# An antibody Fv against a fimbrial protein

The target is a fimbrial protein from Lelliottia sp. V104_15, or possibly one domain of it. The site combines several strands with neighboring loops and offers aromatic, polar and charged side chains.

Target sequence: MKNNILLACLLSTMTLPSLAADAVNIKVTGKVIASPCVVNNGSSDLAVDLSDIQASSLAVASATSPAVDFSLDFKNCPAGTTSVKAVFSGTPDSTNPKYYQNTGTATGVAVGLYQASNGFGRDNGTYIVQPVLEDGTVSIALQARAFSLAGAPTPGTISATIVATMEYN

Starting heavy and light variable domains: VH: EVQLVQSGAEVKKPGASVKVSCKASGYDFKNYSMYWVRQAPGQGLEWIGEIYPYGSYTNFNEKFKSRATLTVDTSTSTAYLELSSLRSEDTAVYYCARPNMMDYWGQGTLVTVSS VL: DIQMTQSPSSLSASVGDRVTITCKASQNIHSVYAWFQQKPGKAPKGLIRSDPIRQSGVPSRFSGSGSGTDFTLTISSLQPEDFATYYCQQMDDDGSTFGQGTKVEIK

Predicted structure:
Amino acid sequence: MKNNILLACLLSTMTLPSLAADAVNIKVTGKVIASPCVVNNGSSDLAVDLSDIQASSLAVASATSPAVDFSLDFKNCPAGTTSVKAVFSGTPDSTNPKYYQNTGTATGVAVGLYQASNGFGRDNGTYIVQPVLEDGTVSIALQARAFSLAGAPTPGTISATIVATMEYN
Amino acid sequence: EVQLVQSGAEVKKPGASVKVSCKASGYDFKNYSMYWVRQAPGQGLEWIGEIYPYGSYTNFNEKFKSRATLTVDTSTSTAYLELSSLRSEDTAVYYCARPNMMDYWGQGTLVTVSS
Amino acid sequence: DIQMTQSPSSLSASVGDRVTITCKASQNIHSVYAWFQQKPGKAPKGLIRSDPIRQSGVPSRFSGSGSGTDFTLTISSLQPEDFATYYCQQMDDDGSTFGQGTKVEIK
Repeated sequence: MKNNILLACLLSTMTLPSLAADAVNIKVTGKVIASPCVVNNGSSDLAVDLSDIQASSLAVASATSPAVDFSLDFKNCPAGTTSVKAVFSGTPDSTNPKYYQNTGTATGVAVGLYQASNGFGRDNGTYIVQPVLEDGTVSIALQARAFSLAGAPTPGTISATIVATMEYN
Repeated sequence: EVQLVQSGAEVKKPGASVKVSCKASGYDFKNYSMYWVRQAPGQGLEWIGEIYPYGSYTNFNEKFKSRATLTVDTSTSTAYLELSSLRSEDTAVYYCARPNMMDYWGQGTLVTVSS
Repeated sequence: DIQMTQSPSSLSASVGDRVTITCKASQNIHSVYAWFQQKPGKAPKGLIRSDPIRQSGVPSRFSGSGSGTDFTLTISSLQPEDFATYYCQQMDDDGSTFGQGTKVEIK
């Protein structure tokens, strides 16, 4: 008892002299986590090229470029790793946080990220979970588009950095 | 042209099971989720769950998780919803739908549960 | 799970009116939402997704806006074919839910 002691002392009016418990609780904690897969052939960089987009195709607010398909590919997922969670982060556009800020020289445009299987946007703080296949692989299919904020883009470059942080289960 | 064609209407007794099919055509079936939605007479839409044929990933509304089974047959591009332990409250039109930029719905399957 | 609350539950409007329907999520859904139209006896039809991309064949009078928890569908000039029930949907992180629906009726 212990506080333990506190409970046991119900039987005694003897004031144990302000005794600290004769026992110390040692709490051991930790976490066993699933082991990682090899993502993107071991490269930390994946480049997606939207190609040239004519400003006239973005002249209407909310117009978009054609989608560019790409994927996060995982292989050699260890036994015991049954799913991958990819968490997306990046700087949101200041006027429309559904999109990622363009850090290139073009103005009036932002970048949208989408999950290819359902077409839903994957803005800052969103994620995708996918199971590991029997052959130890995963492919997370994605799409990127340029987005016209107000229908008045200026010519220039489009660049956005989106970080996909993986969690394995 | 994308099409989702569902099986015909069903009449079931309480406690039975029903299996509704949804045959897809006009797209690569493995690359897109299929979701299932129901609508009781005079009521709103209620999401049941989804299946992504890639790895047969499923996700369910907790209300249905214990009674609903979602499967696919990729060789026939067909999705299935099976709902067990039917009650009169399960009387509804059941829809399959493929989400993405081009949202497509099946024609619906009326399931009537009556004694 | 995430609840989606639409308002109003119904409204009466005339052809040519501007109509606004709102949907409120019980938590941040990171702009992962959609809007649907349903006419009696028909399957729902998709209108708007997460970014305000209109689905194929959806007229430009339909627009969506909002992020986080508050989302709006606007019909800028109501047409006779727009009298229907409208639903919002979220598909963020706990599965999916629909709002209760908003019935748009002729005044």

Residues are numbered sequentially along each chain, without a standard antibody scheme. All structures and binding outcomes here are computed predictions, and experiments might show something different. Each round mutates the best design so far, and only improvements are carried forward.

## The heavy-chain loops around target Ser117 and Pro131

Let's talk about round 1, heavy p.Tyr52Trp with heavy p.Tyr57Pro. In CDR-H2, Tyr52 rests against target Ser117 and Gln130, and Tyr57 against target Pro131. The pair is predicted to hurt binding. No reliable pose emerges, so new contacts are unknown. Tryptophan may crowd the site, or proline may distort the loop.

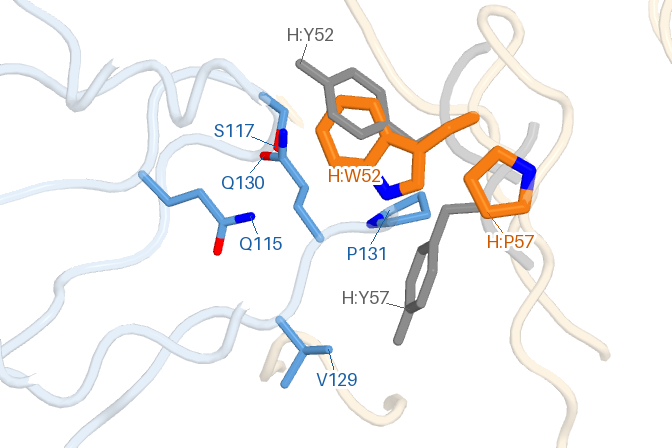
Heavy p.Tyr52Trp and p.Tyr57Pro are overlaid on the earlier pose, with old side chains gray, new ones orange, and target residues, including Ser117, Gln130 and Pro131, blue. Dashes in these pictures mark polar contacts in a single prediction; a bond that most other predictions lack is treated as absent in the text.

Round 2 combines heavy p.Tyr32Ser and p.Gly55Leu. Tyr32, in CDR-H1, lies against target Ser117, while Gly55, in CDR-H2, grazes target Pro131 and Leu133. Predicted binding deteriorates sharply versus the best design so far. The pose is uncertain, and either the lost ring or the added bulk could be responsible.

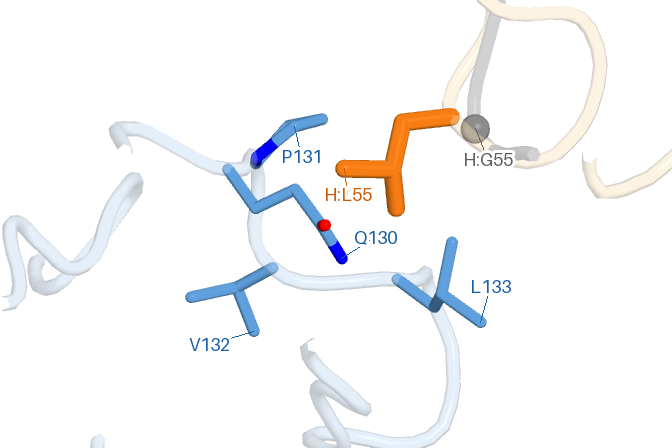
Heavy p.Gly55Leu is overlaid on the earlier pose near target Pro131 and Leu133.

Round 3 makes heavy p.Gly55Ile alone, changing the same glycine beside target Pro131 and Leu133. Modelled target engagement is greatly reduced. There is no dependable pose, but position 55 is now isolated. The loop probably needs glycine's small size or its unusual backbone freedom.

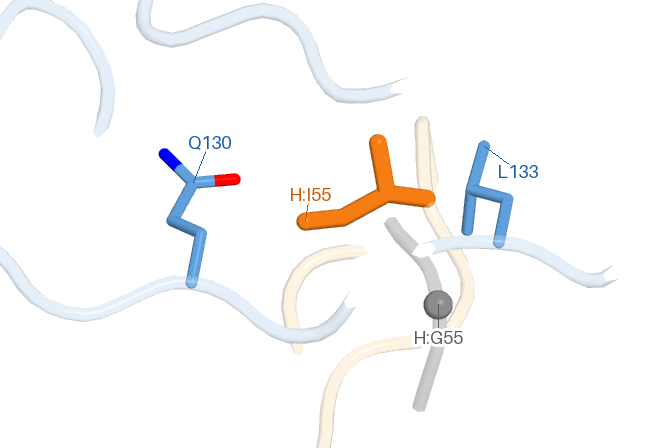
Heavy p.Gly55Ile is shown with target Gln130 and Leu133.

## Both chains around target Lys98, Tyr114 and Phe120

Round 4 brings us to heavy p.Tyr32Phe with light p.Asp51Glu. The tyrosine contacts target Ser117, and the CDR-L2 aspartate brushes target Lys98 and Tyr99. The pair is expected to hurt binding severely, and its placement is unresolved. Both changes are conservative, yet a missing hydroxyl or a longer acidic side chain may upset polar geometry.

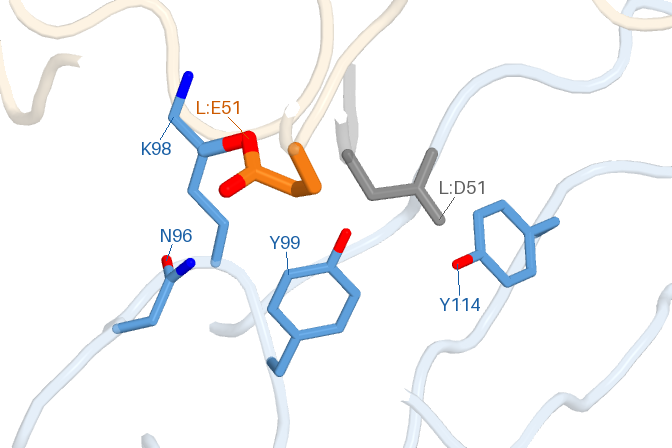
Light p.Asp51Glu is shown with target Lys98, Tyr99 and Tyr114.

Round 5 introduces heavy p.Ser33Tyr and p.Met101Tyr. Ser33 shares a backbone-to-backbone hydrogen bond with target Ser117, and Met101, in CDR-H3, leans on target Tyr114. Computed binding deteriorates versus the best design so far. No trustworthy pose results. Rigid rings may fit poorly where a small serine and a flexible methionine sit.

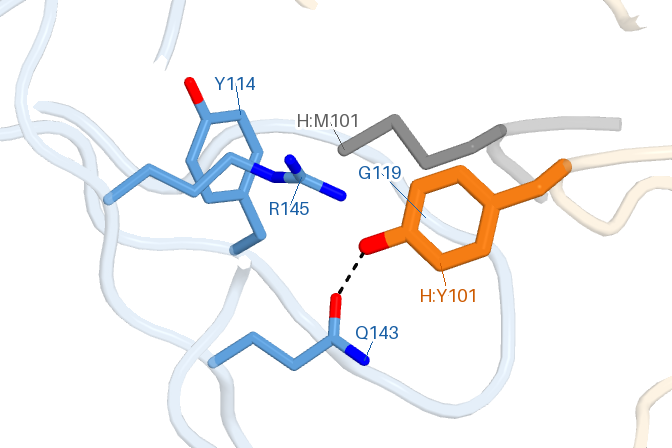
Heavy p.Met101Tyr is shown with target Tyr114, Gln143 and Arg145.

Round 6 is light p.Met91Trp, at a CDR-L3 residue touching target Phe120. Predicted engagement is comparable to the best design so far, so methionine stays. Tryptophan keeps the Phe120 contact, but the pose shifts. Among other changes, heavy Tyr32 gains a hydrogen bond to target Gln143, while heavy Asn100 loses its backbone bond to target Asn118. Gains and losses plausibly cancel.

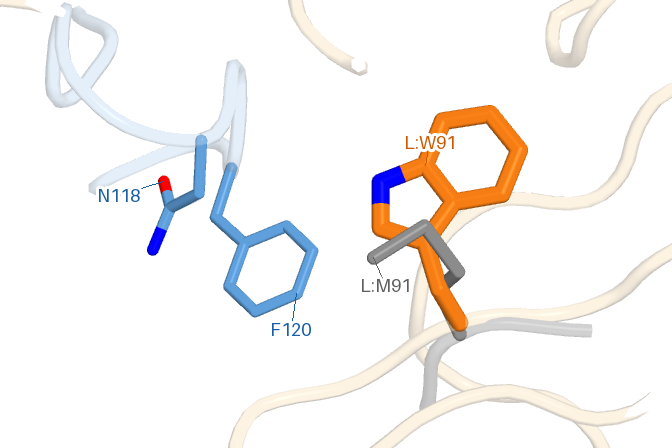
Light p.Met91Trp is shown near target Asn118 and Phe120, with the old binder overlaid on the new pose.

Consider round 7, heavy p.Tyr32Arg with heavy p.Tyr52Trp. Both tyrosines contact target Ser117, and Tyr52 also reaches target Gln130. The mutations are predicted to hurt binding badly, leaving no clear pose. Tryptophan at 52 again accompanies a loss, which suggests a poor fit, although it has not been tested alone.

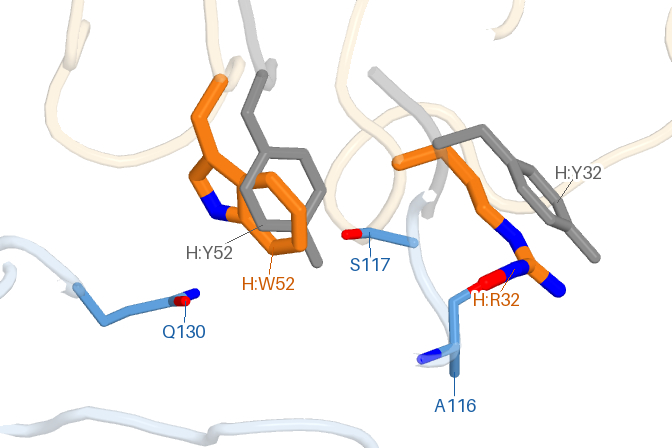
Heavy p.Tyr52Trp and p.Tyr32Arg are shown with target Ala116, Ser117 and Gln130.

## The target backbone from Ala116 to Gly119

Round 8 makes light p.Arg49Lys. This framework arginine hydrogen-bonds to the backbone of target Asn118 and lies against target Phe120. Predicted binding holds steady, and arginine is retained. Lysine preserves those interactions and also touches target Gly119, so either long, positive hydrogen-bond donor seems to serve.

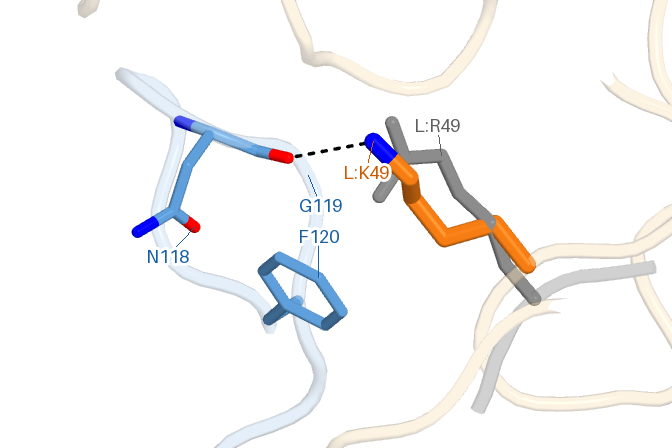
Light p.Arg49Lys is shown with target Asn118, Gly119 and Phe120.

Round 9 pairs heavy p.Ser33Gly with light p.Arg49Glu. The original residues bond to the target backbone at Ser117 and Asn118, respectively. Modelled engagement falls far below the best design so far, without a credible pose. Glutamate's side chain cannot replace arginine as a donor, and glycine may loosen CDR-H1. Either could explain the loss.

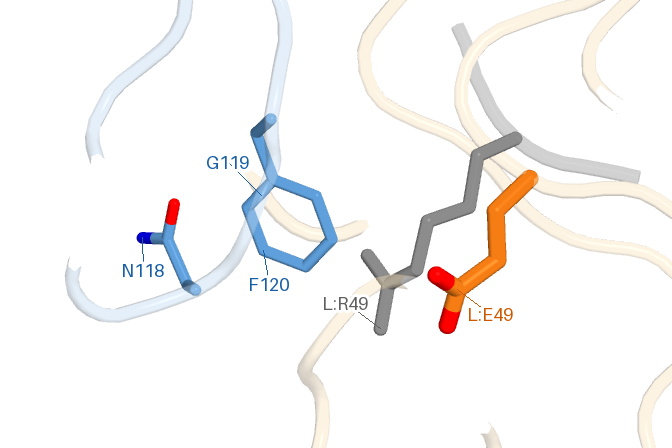
Light p.Arg49Glu is shown with target Asn118, Gly119 and Phe120.

Let's take round 10, heavy p.Asn100Gly with light p.Asp51Ala. Asn100, in CDR-H3, bonds to the target backbone at Ala116 and Asn118 and touches target Gly119. Asp51 skims target Lys98 and Tyr99. The pair is expected to hurt binding. Its pose is unsettled, and we cannot tell which lost polar side chain matters.

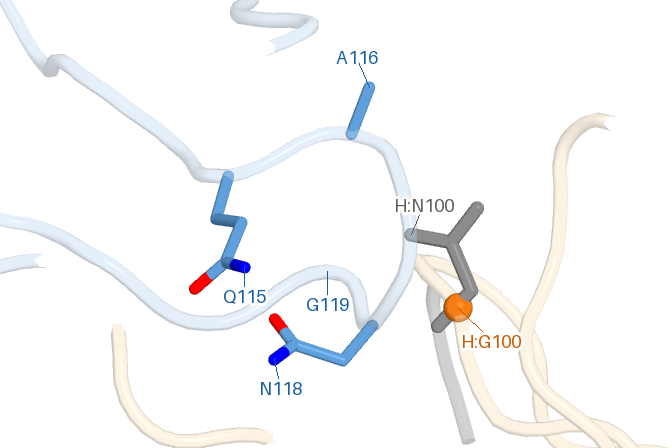
Heavy p.Asn100Gly is shown with target Ala116, Asn118 and Gly119.

Round 11 is heavy p.Ser33Asn, at the serine whose backbone bonds to target Ser117. Predicted binding improves over the best design so far, and the mutation is kept. Asparagine preserves the bond and also nestles against Ser117, which probably helps. The pose shifts, however, costing heavy Tyr52 its contact with target Gln130 and loosening CDR-H3 around target Asn118, so contacts explain the gain only partly.

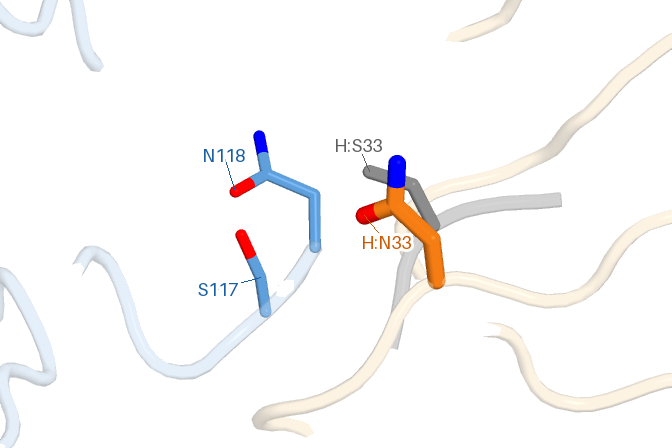
Heavy p.Ser33Asn is shown with target Ser117 and Asn118.

## CDR-H2 and the target surface around Leu133

Round 12 combines heavy p.Lys30Gly and p.Gly55Arg. Lys30 has no consistent target contact, and Gly55 just reaches target Leu133. Computed engagement is greatly reduced relative to the best design so far. No firm pose is available, and losing Lys30 may contribute. Still, leucine, isoleucine and arginine at 55 all accompany large losses, consistent with a need for glycine.

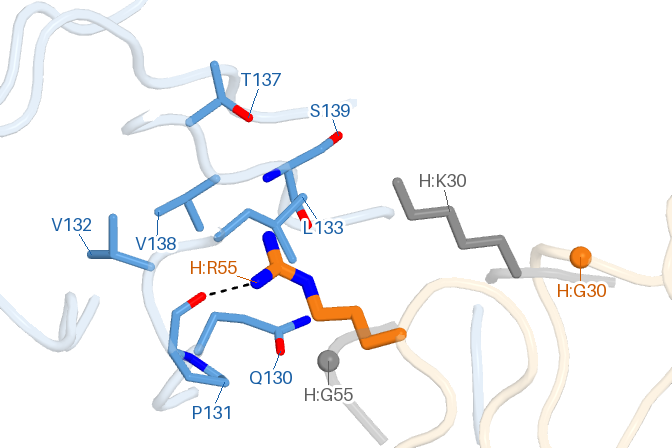
Heavy p.Gly55Arg and p.Lys30Gly are shown with target Pro131, Leu133 and Ser139.

Now let's discuss round 13, heavy p.Tyr52Ala with heavy p.Tyr54Val. Tyr52 touches target Ser117. Tyr54 covers target Gln130, Leu133, Val138 and Ser139 and hydrogen-bonds to the Ser139 backbone. The pair is predicted to hurt binding greatly. The binder cannot be placed reliably, but these short side chains probably cannot fill the space the rings leave.

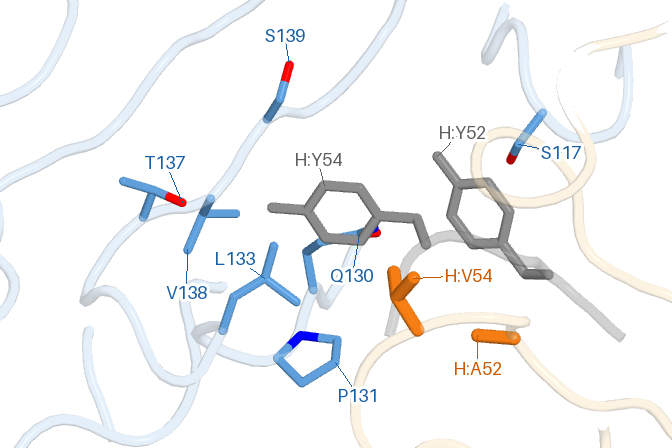
Heavy p.Tyr54Val and p.Tyr52Ala are shown with target Ser117, Leu133 and Ser139.

## Target Ala116 and the site's charged residues

Round 14 joins heavy p.Asn100Gly with light p.Ser31Asp. Asn100 bonds to the backbone of target Ala116, while Ser31, in CDR-L1, now has no stable contact. Predicted binding improves over the best design so far, and both mutations are kept. Light Asp31 meets target Lys98 in a salt bridge. Heavy Gly100 only grazes the target, while heavy Met101 gains contacts with target Ala67 and Gln143. Charge pairing and a freer CDR-H3 are both plausible causes. Notice that the same glycine accompanies a loss in round 10, with a different partner and background.

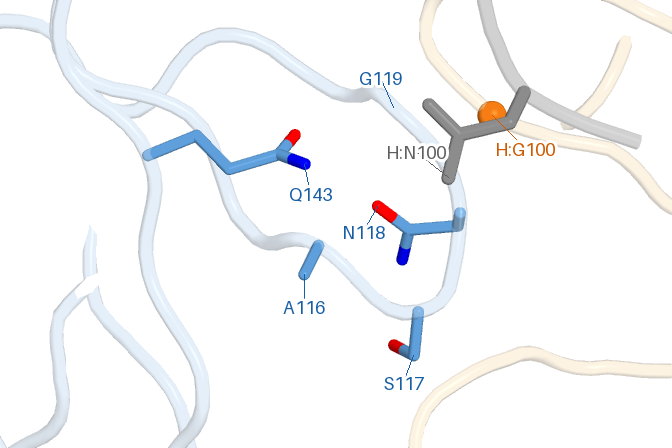
Heavy p.Asn100Gly is shown with target Ala116, Asn118 and Gln143.

Round 15 makes heavy p.Tyr32Ala and light p.Asp93Ala. Tyr32 now lies against target Ala116 and Ser117 and hydrogen-bonds to target Gln143. Asp93, in CDR-L3, lightly touches target Phe120 and Arg122. Modelled engagement is much reduced. Heavy Ala32 scarcely reaches Ser117, light Ala93 makes no lasting contact, and heavy Met101 loses its recent gains. The missing ring is a likely cause, though the missing charge may also matter.

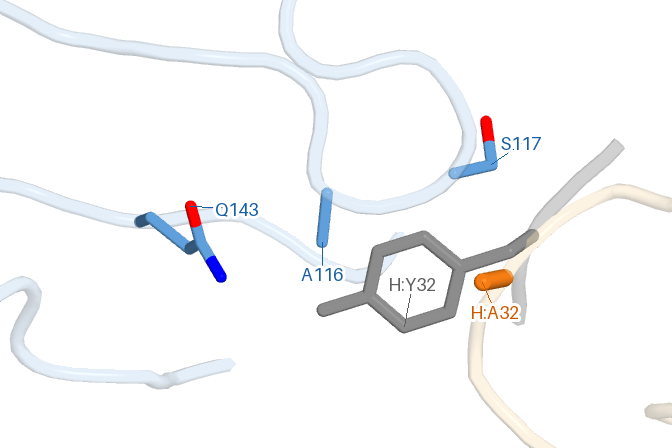
Heavy p.Tyr32Ala is shown with target Ala116, Ser117 and Gln143.

Let's talk about round 16, heavy p.Asn31Arg with heavy p.Pro99Leu. Asn31, in CDR-H1, shares a backbone bond with target Ser117 and touches target Ala141. Pro99, in CDR-H3, rests on target Asn118. The pair is predicted to help binding and is kept. Arg31 gives up the Ser117 bond but forms a salt bridge with target Asp69, bonds to the backbone of target Leu142, and lies along target Ala116 and Ala141. Leu99 makes only glancing contact. Elsewhere, heavy Tyr57 gains target Leu133, and light Asp31 trades its packing on target Lys98 for Phe120. Arginine's reach and charge offer a plausible explanation, but neither mutation is isolated.

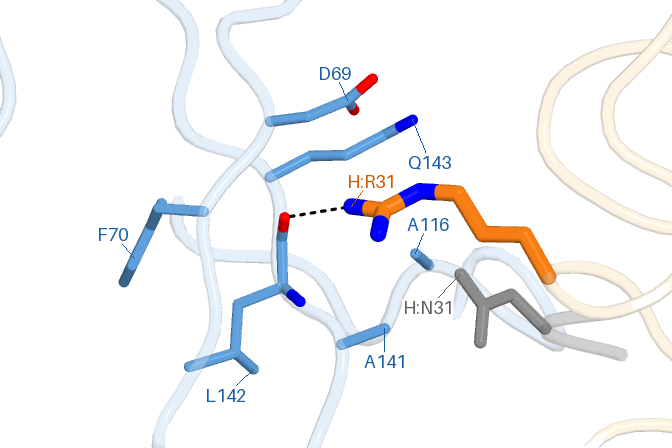
Heavy p.Asn31Arg is shown with target Asp69, Ala116, Ala141 and Leu142.

## The whole interface

The overall best design comes from round 16 and carries heavy p.Asn31Arg, p.Ser33Asn, p.Pro99Leu and p.Asn100Gly, plus light p.Ser31Asp. Its predicted binding is far better than the starting design's, and its interface is modelled with confidence.

Its sequences are: VH: EVQLVQSGAEVKKPGASVKVSCKASGYDFKRYNMYWVRQAPGQGLEWIGEIYPYGSYTNFNEKFKSRATLTVDTSTSTAYLELSSLRSEDTAVYYCARLGMMDYWGQGTLVTVSS VL: DIQMTQSPSSLSASVGDRVTITCKASQNIHDVYAWFQQKPGKAPKGLIRSDPIRQSGVPSRFSGSGSGTDFTLTISSLQPEDFATYYCQQMDDDGSTFGQGTKVEIK

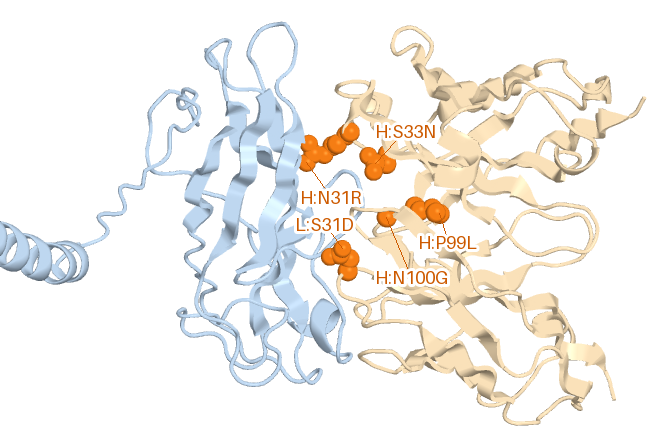
The final complex shows the target in pale blue, the binder in pale orange, and side chains that differ from the start as orange spheres.

The predictions favor a heavy chain that surrounds target Ala116 and Ser117 with tyrosines at 32 and 52 and a modest polar asparagine at 33. They also favor keeping heavy Tyr54 and Tyr57, which combine packing with hydrogen bonds to the target backbone at Ser139 and Pro131. Hydrophobic groups meet the target's rings: heavy Met101 on Tyr114, and light Val32 and Met91 on Phe120, with tryptophan tolerated at light 91.

Complementary charges complete the modelled interface. Heavy Arg31 pairs with target Asp69, light Asp51 with target Lys98, and light Asp93 with target Arg122. Light 49 accepts arginine or lysine.

The clearest thing to avoid, by these predictions, is bulk at heavy Gly55. They also disfavor replacing the contacting heavy-chain tyrosines, altering light Asp51 or making light 49 acidic, although those warnings rest on paired mutations.